Mutating a nanobody against an immunity protein 40 domain

The target is an immunity protein 40 domain-containing protein from Cyanophyceae, possibly a single domain of it, and the binder is a nanobody.

Target sequence: MIAVLEQLIDKYHHLGIVKAGELLLRPADAISLADELEQMGMLILGVDLWYYIGQEIAEDPGSLDISQGTDVKNNAAIARDFIANKFPSRIAFVSLVWE

Starting design: EVQLVESGGGLVQAGGSLRLSCAASGFPSGIPNMYWYRQAPGKQRVVVASIFRYVPPEYSNSVKGRFTISRDNAKNTVYLQMNSLKPEDTAVYYCARVIYRGLGELTHWGQGTQVTVSS

Backbone model:
């Protein structure tokens, strides 16, 4: 339901930034969002990484693609593990992709 | 490869009923979280109902109590049972899948099925 997701997305918009229609979050906040998405039955499809070039934010090629996964719980666990790993120091934000 | 096909529309008198079907294929996880939208002549598409895996279905105020969304996972099909139809329900009905990256983006919808409610 759009209204329930809108409330959740509004909560996380206050914790991150929007770039090119994507919600960029600090890793800890993205892990929290992944937990809430799992509880709602949303299938996480991937995690993108983002870094600063001067004042600009650009997408890093080191993304996670789990779009072939079929299990809500397992995909969420993989996404959380990916986000929890140490990234290169240049990585400032992550974003989640889900359905 | 992902495909959504709506069916079950038609002409019906006010007060009547129709059952729409949305056959979903090509999704690795089975039926994704799904919406029914409708688009009346000259209007924007609007959500009428949603069905998610772990939360109750939700409905727009205009259809609440009259429409019921359901799924049959064995048939990969989502249904919209429409009762007590009104002329205002006349629209093309679409089932749709949305991908979120923060904001929702409609990524797939079918060709639609016409529902016409005569007074």
């Amino acid at each position: 339901m759009i209204a329930v997701l809108e409330q959740l997305i509004d909560k996380y918009h206050h914790l991150g930034i929007v770039k090119a229609g994507e919600l960029l979050l600090r890793p800890a906040d993205a892990i929290s969002l992944a937990d809430e998405l799992e509880q709602m039955g949303m299938l996480i499809l991937g995690v993108d990484l983002w870094y600063y070039i001067g004042q600009e934010i650009a997408e890093d090629p080191g993304s996670l693609d789990i779009s072939q996964g079929t299990d809500v719980k397992n995909n969420a666990a993989i996404a959380r593990d990916f986000i929890a790993n140490k990234f290169p120091s240049r990585i400032a934000f992550v974003s989640l992709v889900w359905e | 490869e992902v495909q959504l096909v709506e069916s079950g529309g038609g002409l019906v008198q006010a007060g009547g009923s129709l059952r729409l079907s949305c056959a979903a294929s090509g999704f690795p996880s089975g039926i994704p979280n799904m919406y029914w939208y409708r688009q009346a002549p000259g209007k924007q598409r609007v959500v009428v109902a949603s069905i998610f895996r772990y939360v109750p279905p939700e409905y727009s105020n205009s259809v609440k109590g009259r429409f019921t969304i359901s799924r049959d996972n064995a048939k990969n099909t989502v249904y919209l049972q429409m009762n007590s139809l009104k002329p205002e329900d006349t629209a093309v009905y679409y089932c749709a899948r949305v991908i979120y990256r923060g904001l929702g983006e409609l990524t797939h919808w079918g060709q639609g099925t016409q529902v016409t409610v005569s007074s």

The starting design lays CDR3 against the target's strands. Its Tyr100 and Arg101 form backbone hydrogen bonds with target Trp98 and Leu23, and its Arg97 makes a salt bridge with target Glu99. Binder Tyr35, Val47, Ser50, Phe52 and Glu58 gather around the target's N-terminal Met1 and Ile2. Numbering is sequential along each chain and follows no antibody scheme.

All structures and binding effects here come from computation, not measurement. Each variant is built on and compared with the reference, the best design so far, and every mutation is in the binder.

1. Arg101Met is evaluated, and the predicted verdict is a loss. This CDR3 arginine lies against target Glu22 and Val97, whereas the methionine variant cannot be placed reliably on the target. Methionine offers the same backbone but no charge, so the acidic neighborhood may favor a positive side chain.

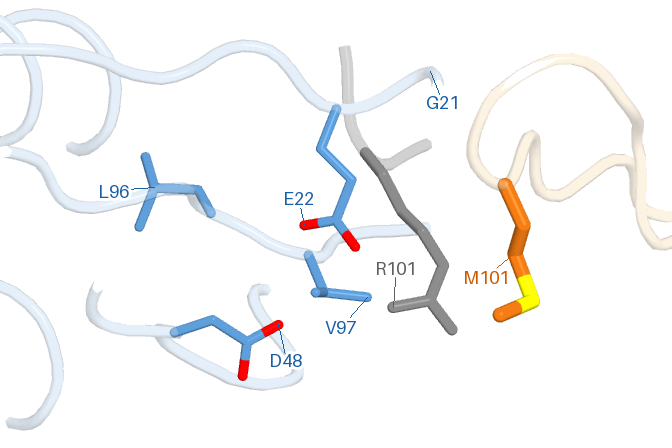
Arg101Met overlaid on the reference pose near target Glu22, Asp48 and Val97, with the old side chain gray, the new one orange and target residues blue. The close-ups each come from a single predicted structure, whose polar contacts are dashed; the text follows the consensus of the predictions, so the two can differ.

2. The expected effect of Pro32Lys on affinity is detrimental. The CDR1 proline only grazes target Glu99, and although lysine could in principle pair with that acid, no dependable binding arrangement emerges. So slight a contact does not explain the loss.

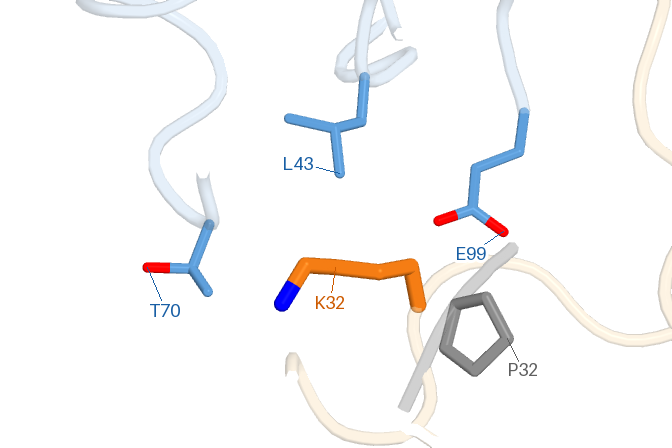
Pro32Lys with target Leu43, Thr70 and Glu99.

3. Should Val98Ile and Ile99Thr be made, recognition of the target is predicted to deteriorate. Both original CDR3 residues lightly touch target Trp98 and Glu99, and Ile99 also brushes target Leu45 and Val97. The variant's placement is uncertain. Polar threonine may suit those hydrophobic neighbors poorly, but the two mutations cannot be separated.

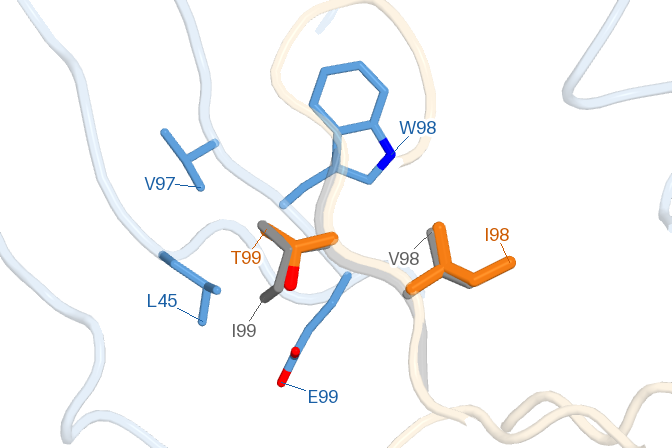
Val98Ile and Ile99Thr with target Leu45, Val97, Trp98 and Glu99.

4. With Tyr100Ile, modelled binding goes down. The tyrosine rests on a hydrophobic patch formed by target Leu5, Met42 and Trp98, while the variant finds no clear fit. Hydrophobicity alone seems insufficient, perhaps because a branched side chain cannot reproduce a flat ring.

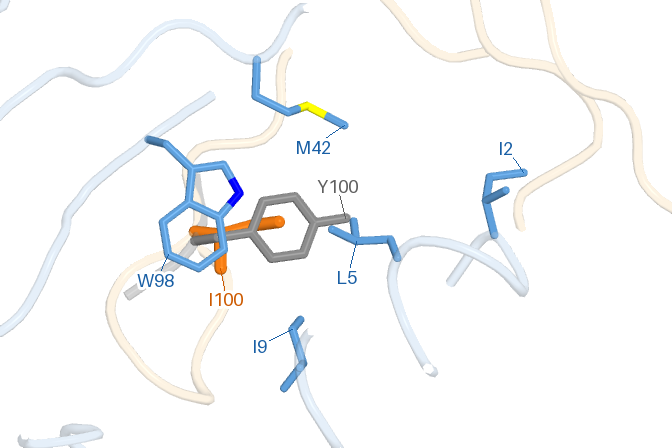
Tyr100Ile with target Leu5, Met42 and Trp98.

5. The computed binding verdict for Pro32Ala with Arg97Ser: worsened. Both original residues meet target Glu99, the proline faintly and the arginine through its salt bridge. Serine cannot supply that charge, a plausible cause, although the new complex is poorly defined and neither mutation is isolated.

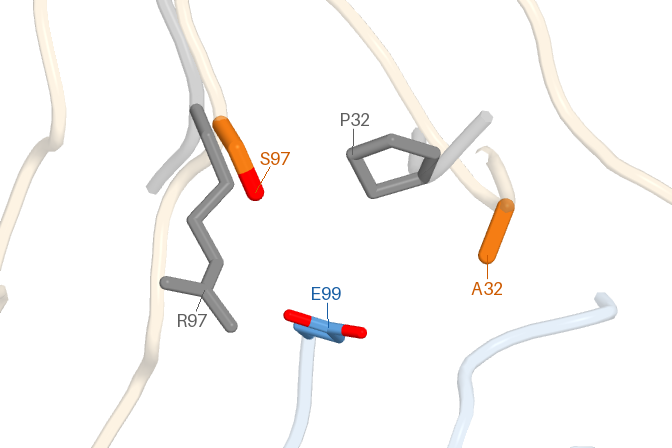
Pro32Ala and Arg97Ser with target Glu99.

6. Tyr35Ala and Arg97Tyr are evaluated together, and the predicted verdict is a loss. One removes the CDR1 ring that covers target Met1 and Ile2, and the other removes the charge that pairs with target Glu99. Either could explain why the model settles on no convincing orientation.

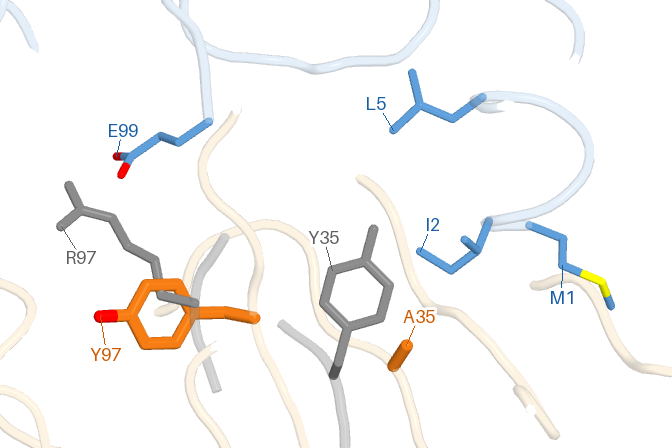
Tyr35Ala and Arg97Tyr with target Met1, Ile2, Leu5 and Glu99.

7. The expected effect of Tyr35Gly, Tyr100Trp, Arg101Gly and Gly102Met on affinity is detrimental. The new glycines delete side chains that contact target Met1, Ile2, Glu22 and Val97. Tryptophan enlarges the ring beside target Trp98, and methionine adds bulk where Gly102 skims target Ile9, Leu23 and Trp98. Lost packing, crowding and a looser loop are all possible, with no trustworthy structure to distinguish them.

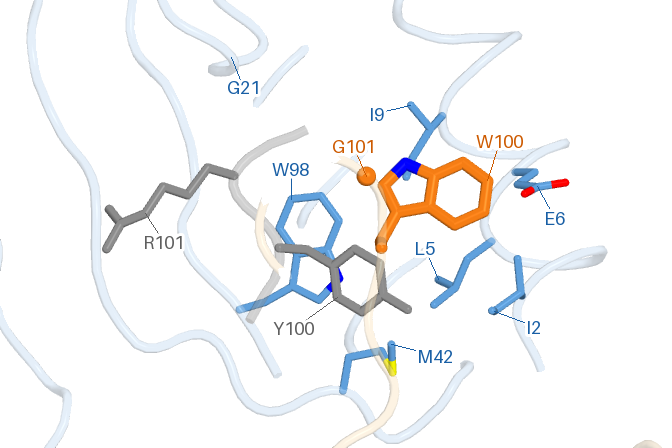
Tyr100Trp and Arg101Gly overlaid on the reference pose near target Leu5, Ile9, Gly21 and Trp98.

8. Should Ser29Arg be made, recognition is expected to deteriorate. The small CDR1 serine sits against target Thr70. Arginine may be too large there, though its own contacts cannot be assigned. The starting design remains the reference.

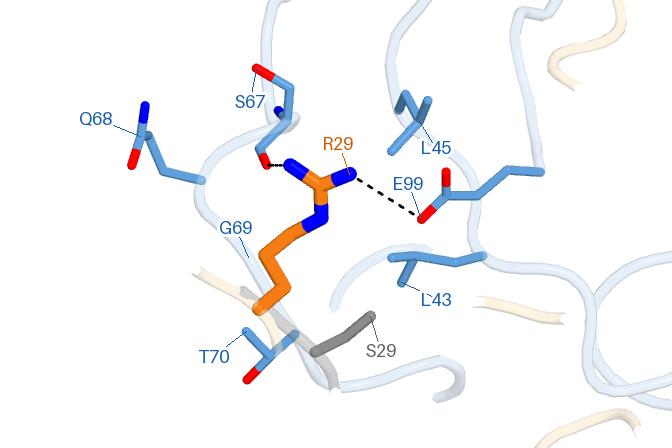
Ser29Arg with target Gln68, Thr70 and Glu99.

9. With Leu103Pro, predicted binding goes up sharply. The CDR3 leucine makes only glancing contact with target His13 and Gly21, but proline nestles against target Ile9, Val18 and Gly21. Its compact ring probably fits this nonpolar surface while restricting the loop's motion. Binder Phe52 and Glu58 also shift from target Met1 to Ile2, Glu58 gains a hydrogen bond to the backbone of target Ala3, and binder Val47 leaves Ile2. This variant becomes the reference.

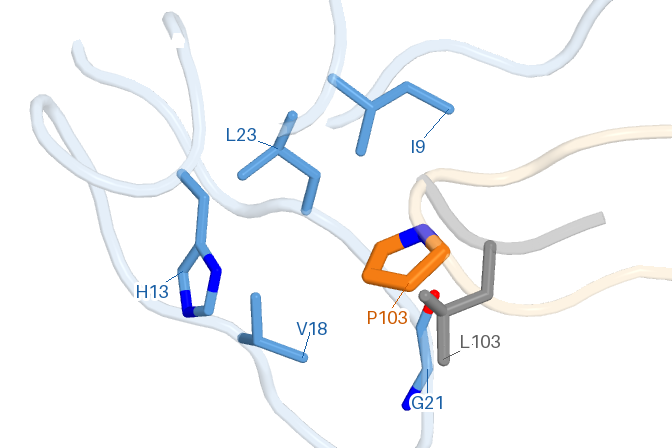
Leu103Pro with target Ile9, His13, Val18 and Gly21.

10. The computed binding verdict for Tyr100Met with Pro103Leu: greatly worsened. The variant gives up both the aromatic ring against target Met1, Leu5 and Trp98 and the proline against target Ile9, Val18 and Gly21, and its position becomes unclear. Reverting the proline could suffice for the loss, so methionine's share is unknown.

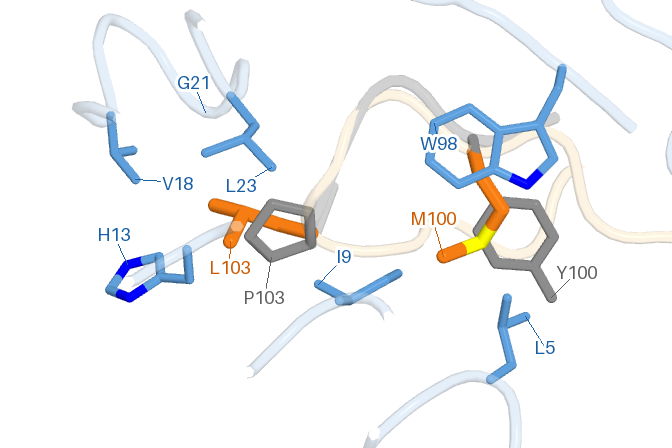
Tyr100Met and Pro103Leu with target Leu5, Ile9, Val18 and Trp98.

11. Tyr100His is evaluated, and the predicted verdict is a large loss. Histidine keeps a flat ring but is smaller and more polar. In this background it may cover target Met1, Leu5 and Trp98 less well than tyrosine, though the modelled complex is too uncertain to confirm that.

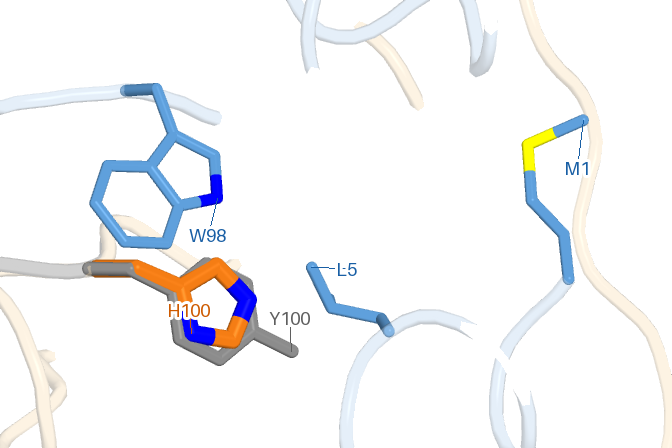
Tyr100His with target Met1, Leu5 and Trp98.

12. The expected effect of Pro103Ser on affinity is detrimental. Serine loses the packing against target Ile9 and Val18 and hardly reaches target Gly21. Neighboring binder Gly104 also loses its backbone hydrogen bond to Gly21, suggesting that proline both fills the surface and positions the next residue.

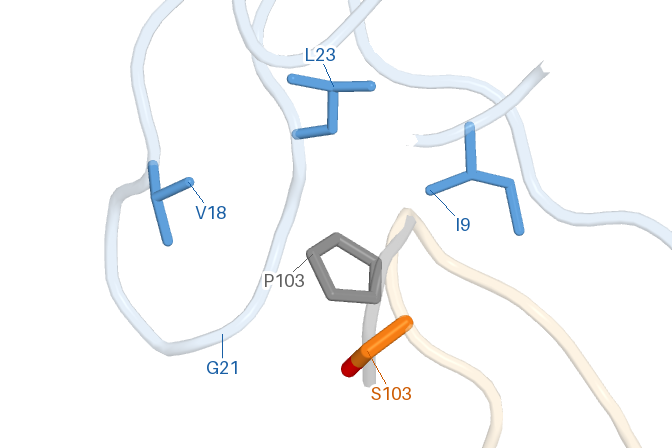
Pro103Ser with target Ile9, Val18, Gly21 and Leu23.

13. Should Tyr100Arg and Gly104Val be made, recognition is predicted to deteriorate severely. Arginine brings a charge to the position facing hydrophobic target Met1, Leu5 and Trp98. Valine restricts the backbone where glycine bonds to target Gly21. Either might disrupt CDR3, and no reliable arrangement is found.

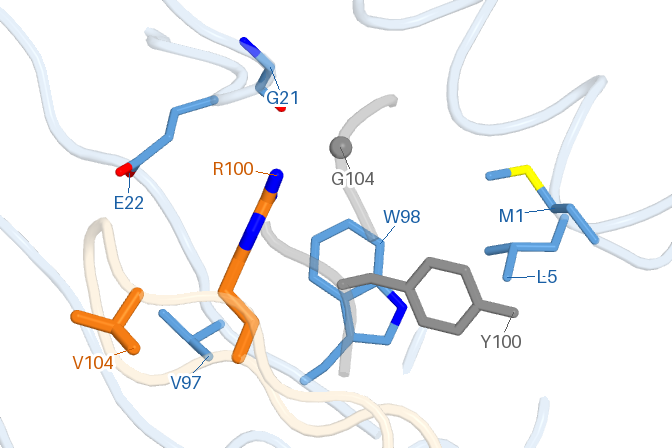
Tyr100Arg and Gly104Val overlaid on the reference pose near target Met1, Leu5, Gly21 and Trp98.

14. With Phe52Leu, modelled binding goes up. This CDR2 position contacts target Ile2 and Met42 both before and after, so the gain may come from the smaller side chain letting its neighbors settle. Binder Ser50 now meets target Ile2, while binder Glu58 leaves Ile2 to lie against target Val4 and hydrogen bond to its backbone. Leu52 joins Pro103 in the reference.

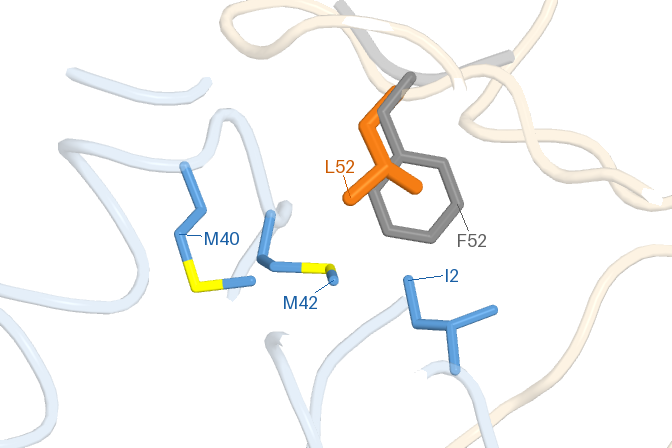
Phe52Leu with target Ile2, Met40 and Met42.

15. The computed binding verdict for Ser50Tyr: greatly worsened. The CDR2 serine already abuts target Ile2, and with tyrosine the binder has no well-defined placement. The surrounding interface, as arranged in this reference, may leave too little room for a ring.

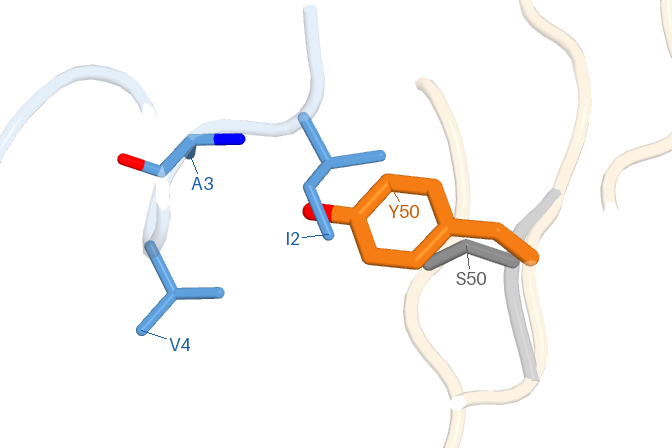
Ser50Tyr overlaid on the reference pose near target Ile2, Ala3 and Val4.

16. Ser50Tyr, Tyr54Asp, Val98Ile and Tyr100His are evaluated together, and the predicted verdict is a gain. Tyr50 rests on target Ile2, and Ile98, like valine, only brushes target Trp98 and Glu99. His100 gives up target Met1 but keeps the packing against target Leu5 and Trp98 and the backbone bond to the latter. In CDR2, Asp54 abandons tyrosine's contacts with target Gln39, Met40, Gly41 and Val72 and approaches the like charge of target Asp71. Elsewhere, binder Asn33 and Arg53 engage target Glu99, Arg53 by a salt bridge as it leaves target Gly41, and binder Leu52 releases target Ile2. Since Ser50Tyr and Tyr100His each fare badly alone, the combination may let the interface rearrange, but no single mutation earns the credit. All four enter the reference.

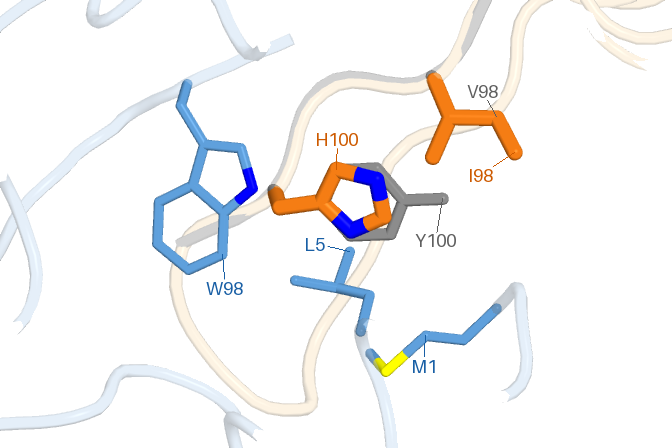
Tyr100His and Val98Ile with target Met1, Leu5 and Trp98.

17. The expected effect of Ile31Val with Pro32Ala on affinity is beneficial. Position 31 has no persistent target contact before or after, and alanine loses proline's faint touch on target Glu99. The benefit therefore appears indirect, perhaps through a reshaped CDR1. Glu99 gains a hydrogen bond from binder Ser29 and packing from binder Ile99, while losing its salt bridge with binder Arg53. Both mutations are carried forward.

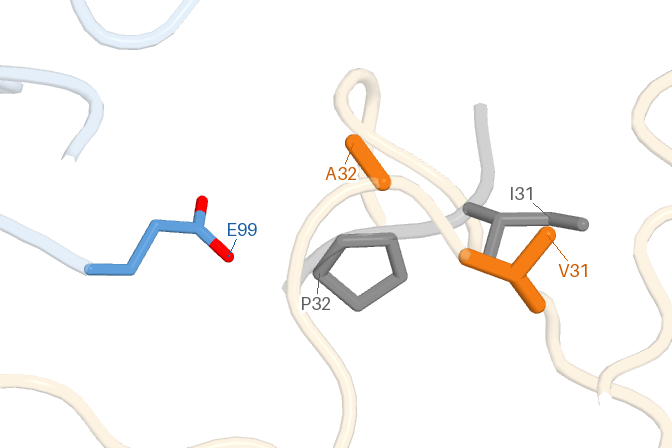
Ile31Val and Pro32Ala with target Glu99.

18. Should His100Tyr be made, recognition is predicted to deteriorate severely. Tyrosine keeps histidine's contacts with target Leu5 and Trp98 and adds target Met1, while binder Pro103 gains target Gly21. However, binder Pro28, Ser29 and Leu52 lose their respective contacts with target Gln68, Glu99 and Met42. Local packing does not explain the loss, and the larger ring may displace the other loops. Together with variant 11, this suggests that the preferred ring depends on the rest of the binder. His100 stays.

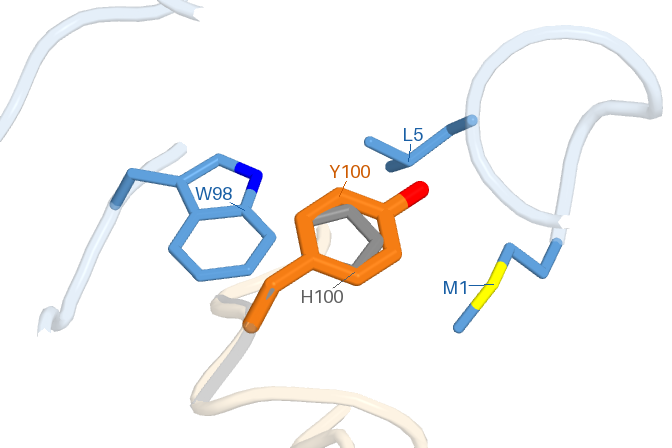
His100Tyr with target Met1, Leu5 and Trp98.

The best design overall is variant 17, which carries Ile31Val, Pro32Ala, Ser50Tyr, Phe52Leu, Tyr54Asp, Val98Ile, Tyr100His and Leu103Pro. Its interface is modelled with confidence, and it is predicted to bind far better than the starting design.

Final design: EVQLVESGGGLVQAGGSLRLSCAASGFPSGVANMYWYRQAPGKQRVVVAYILRDVPPEYSNSVKGRFTISRDNAKNTVYLQMNSLKPEDTAVYYCARIIHRGPGELTHWGQGTQVTVSS

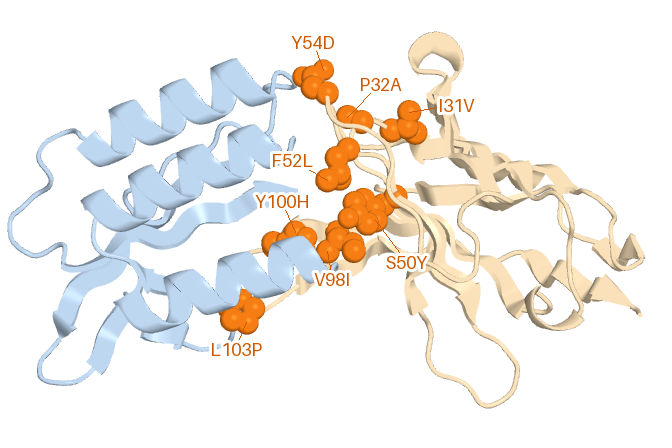
The final complex, with the target pale blue, the binder pale orange and side chains that differ from the start as orange spheres.

For this target, the predictions favor a CDR3 whose backbone at positions 100, 101 and 104 bonds to target Trp98, Leu23 and Gly21. They prefer proline at 103 against target Ile9 and Val18, arginine at 101 beside target Glu22 and Asp48, and a flat ring at 100, tyrosine in the earlier backgrounds but histidine in the final one. Leucine is preferred to phenylalanine at binder position 52, beside target Met42. In the best model, binder Tyr35 and Tyr50 cover target Ile2, and binder Arg97, Ser29 and Asn33 give target Glu99 a positive charge and hydrogen bonding partners.

The predictions disfavor leucine or serine at binder position 103, isoleucine at 100, methionine at 101, and long basic side chains at 29 or 32. Replacing binder Tyr35, Arg97 or Gly104 also looks unfavorable, though the evidence comes only from combined mutations. Tyr50 and His100 are favored only alongside their accompanying changes, so neither should be transferred to another design on its own.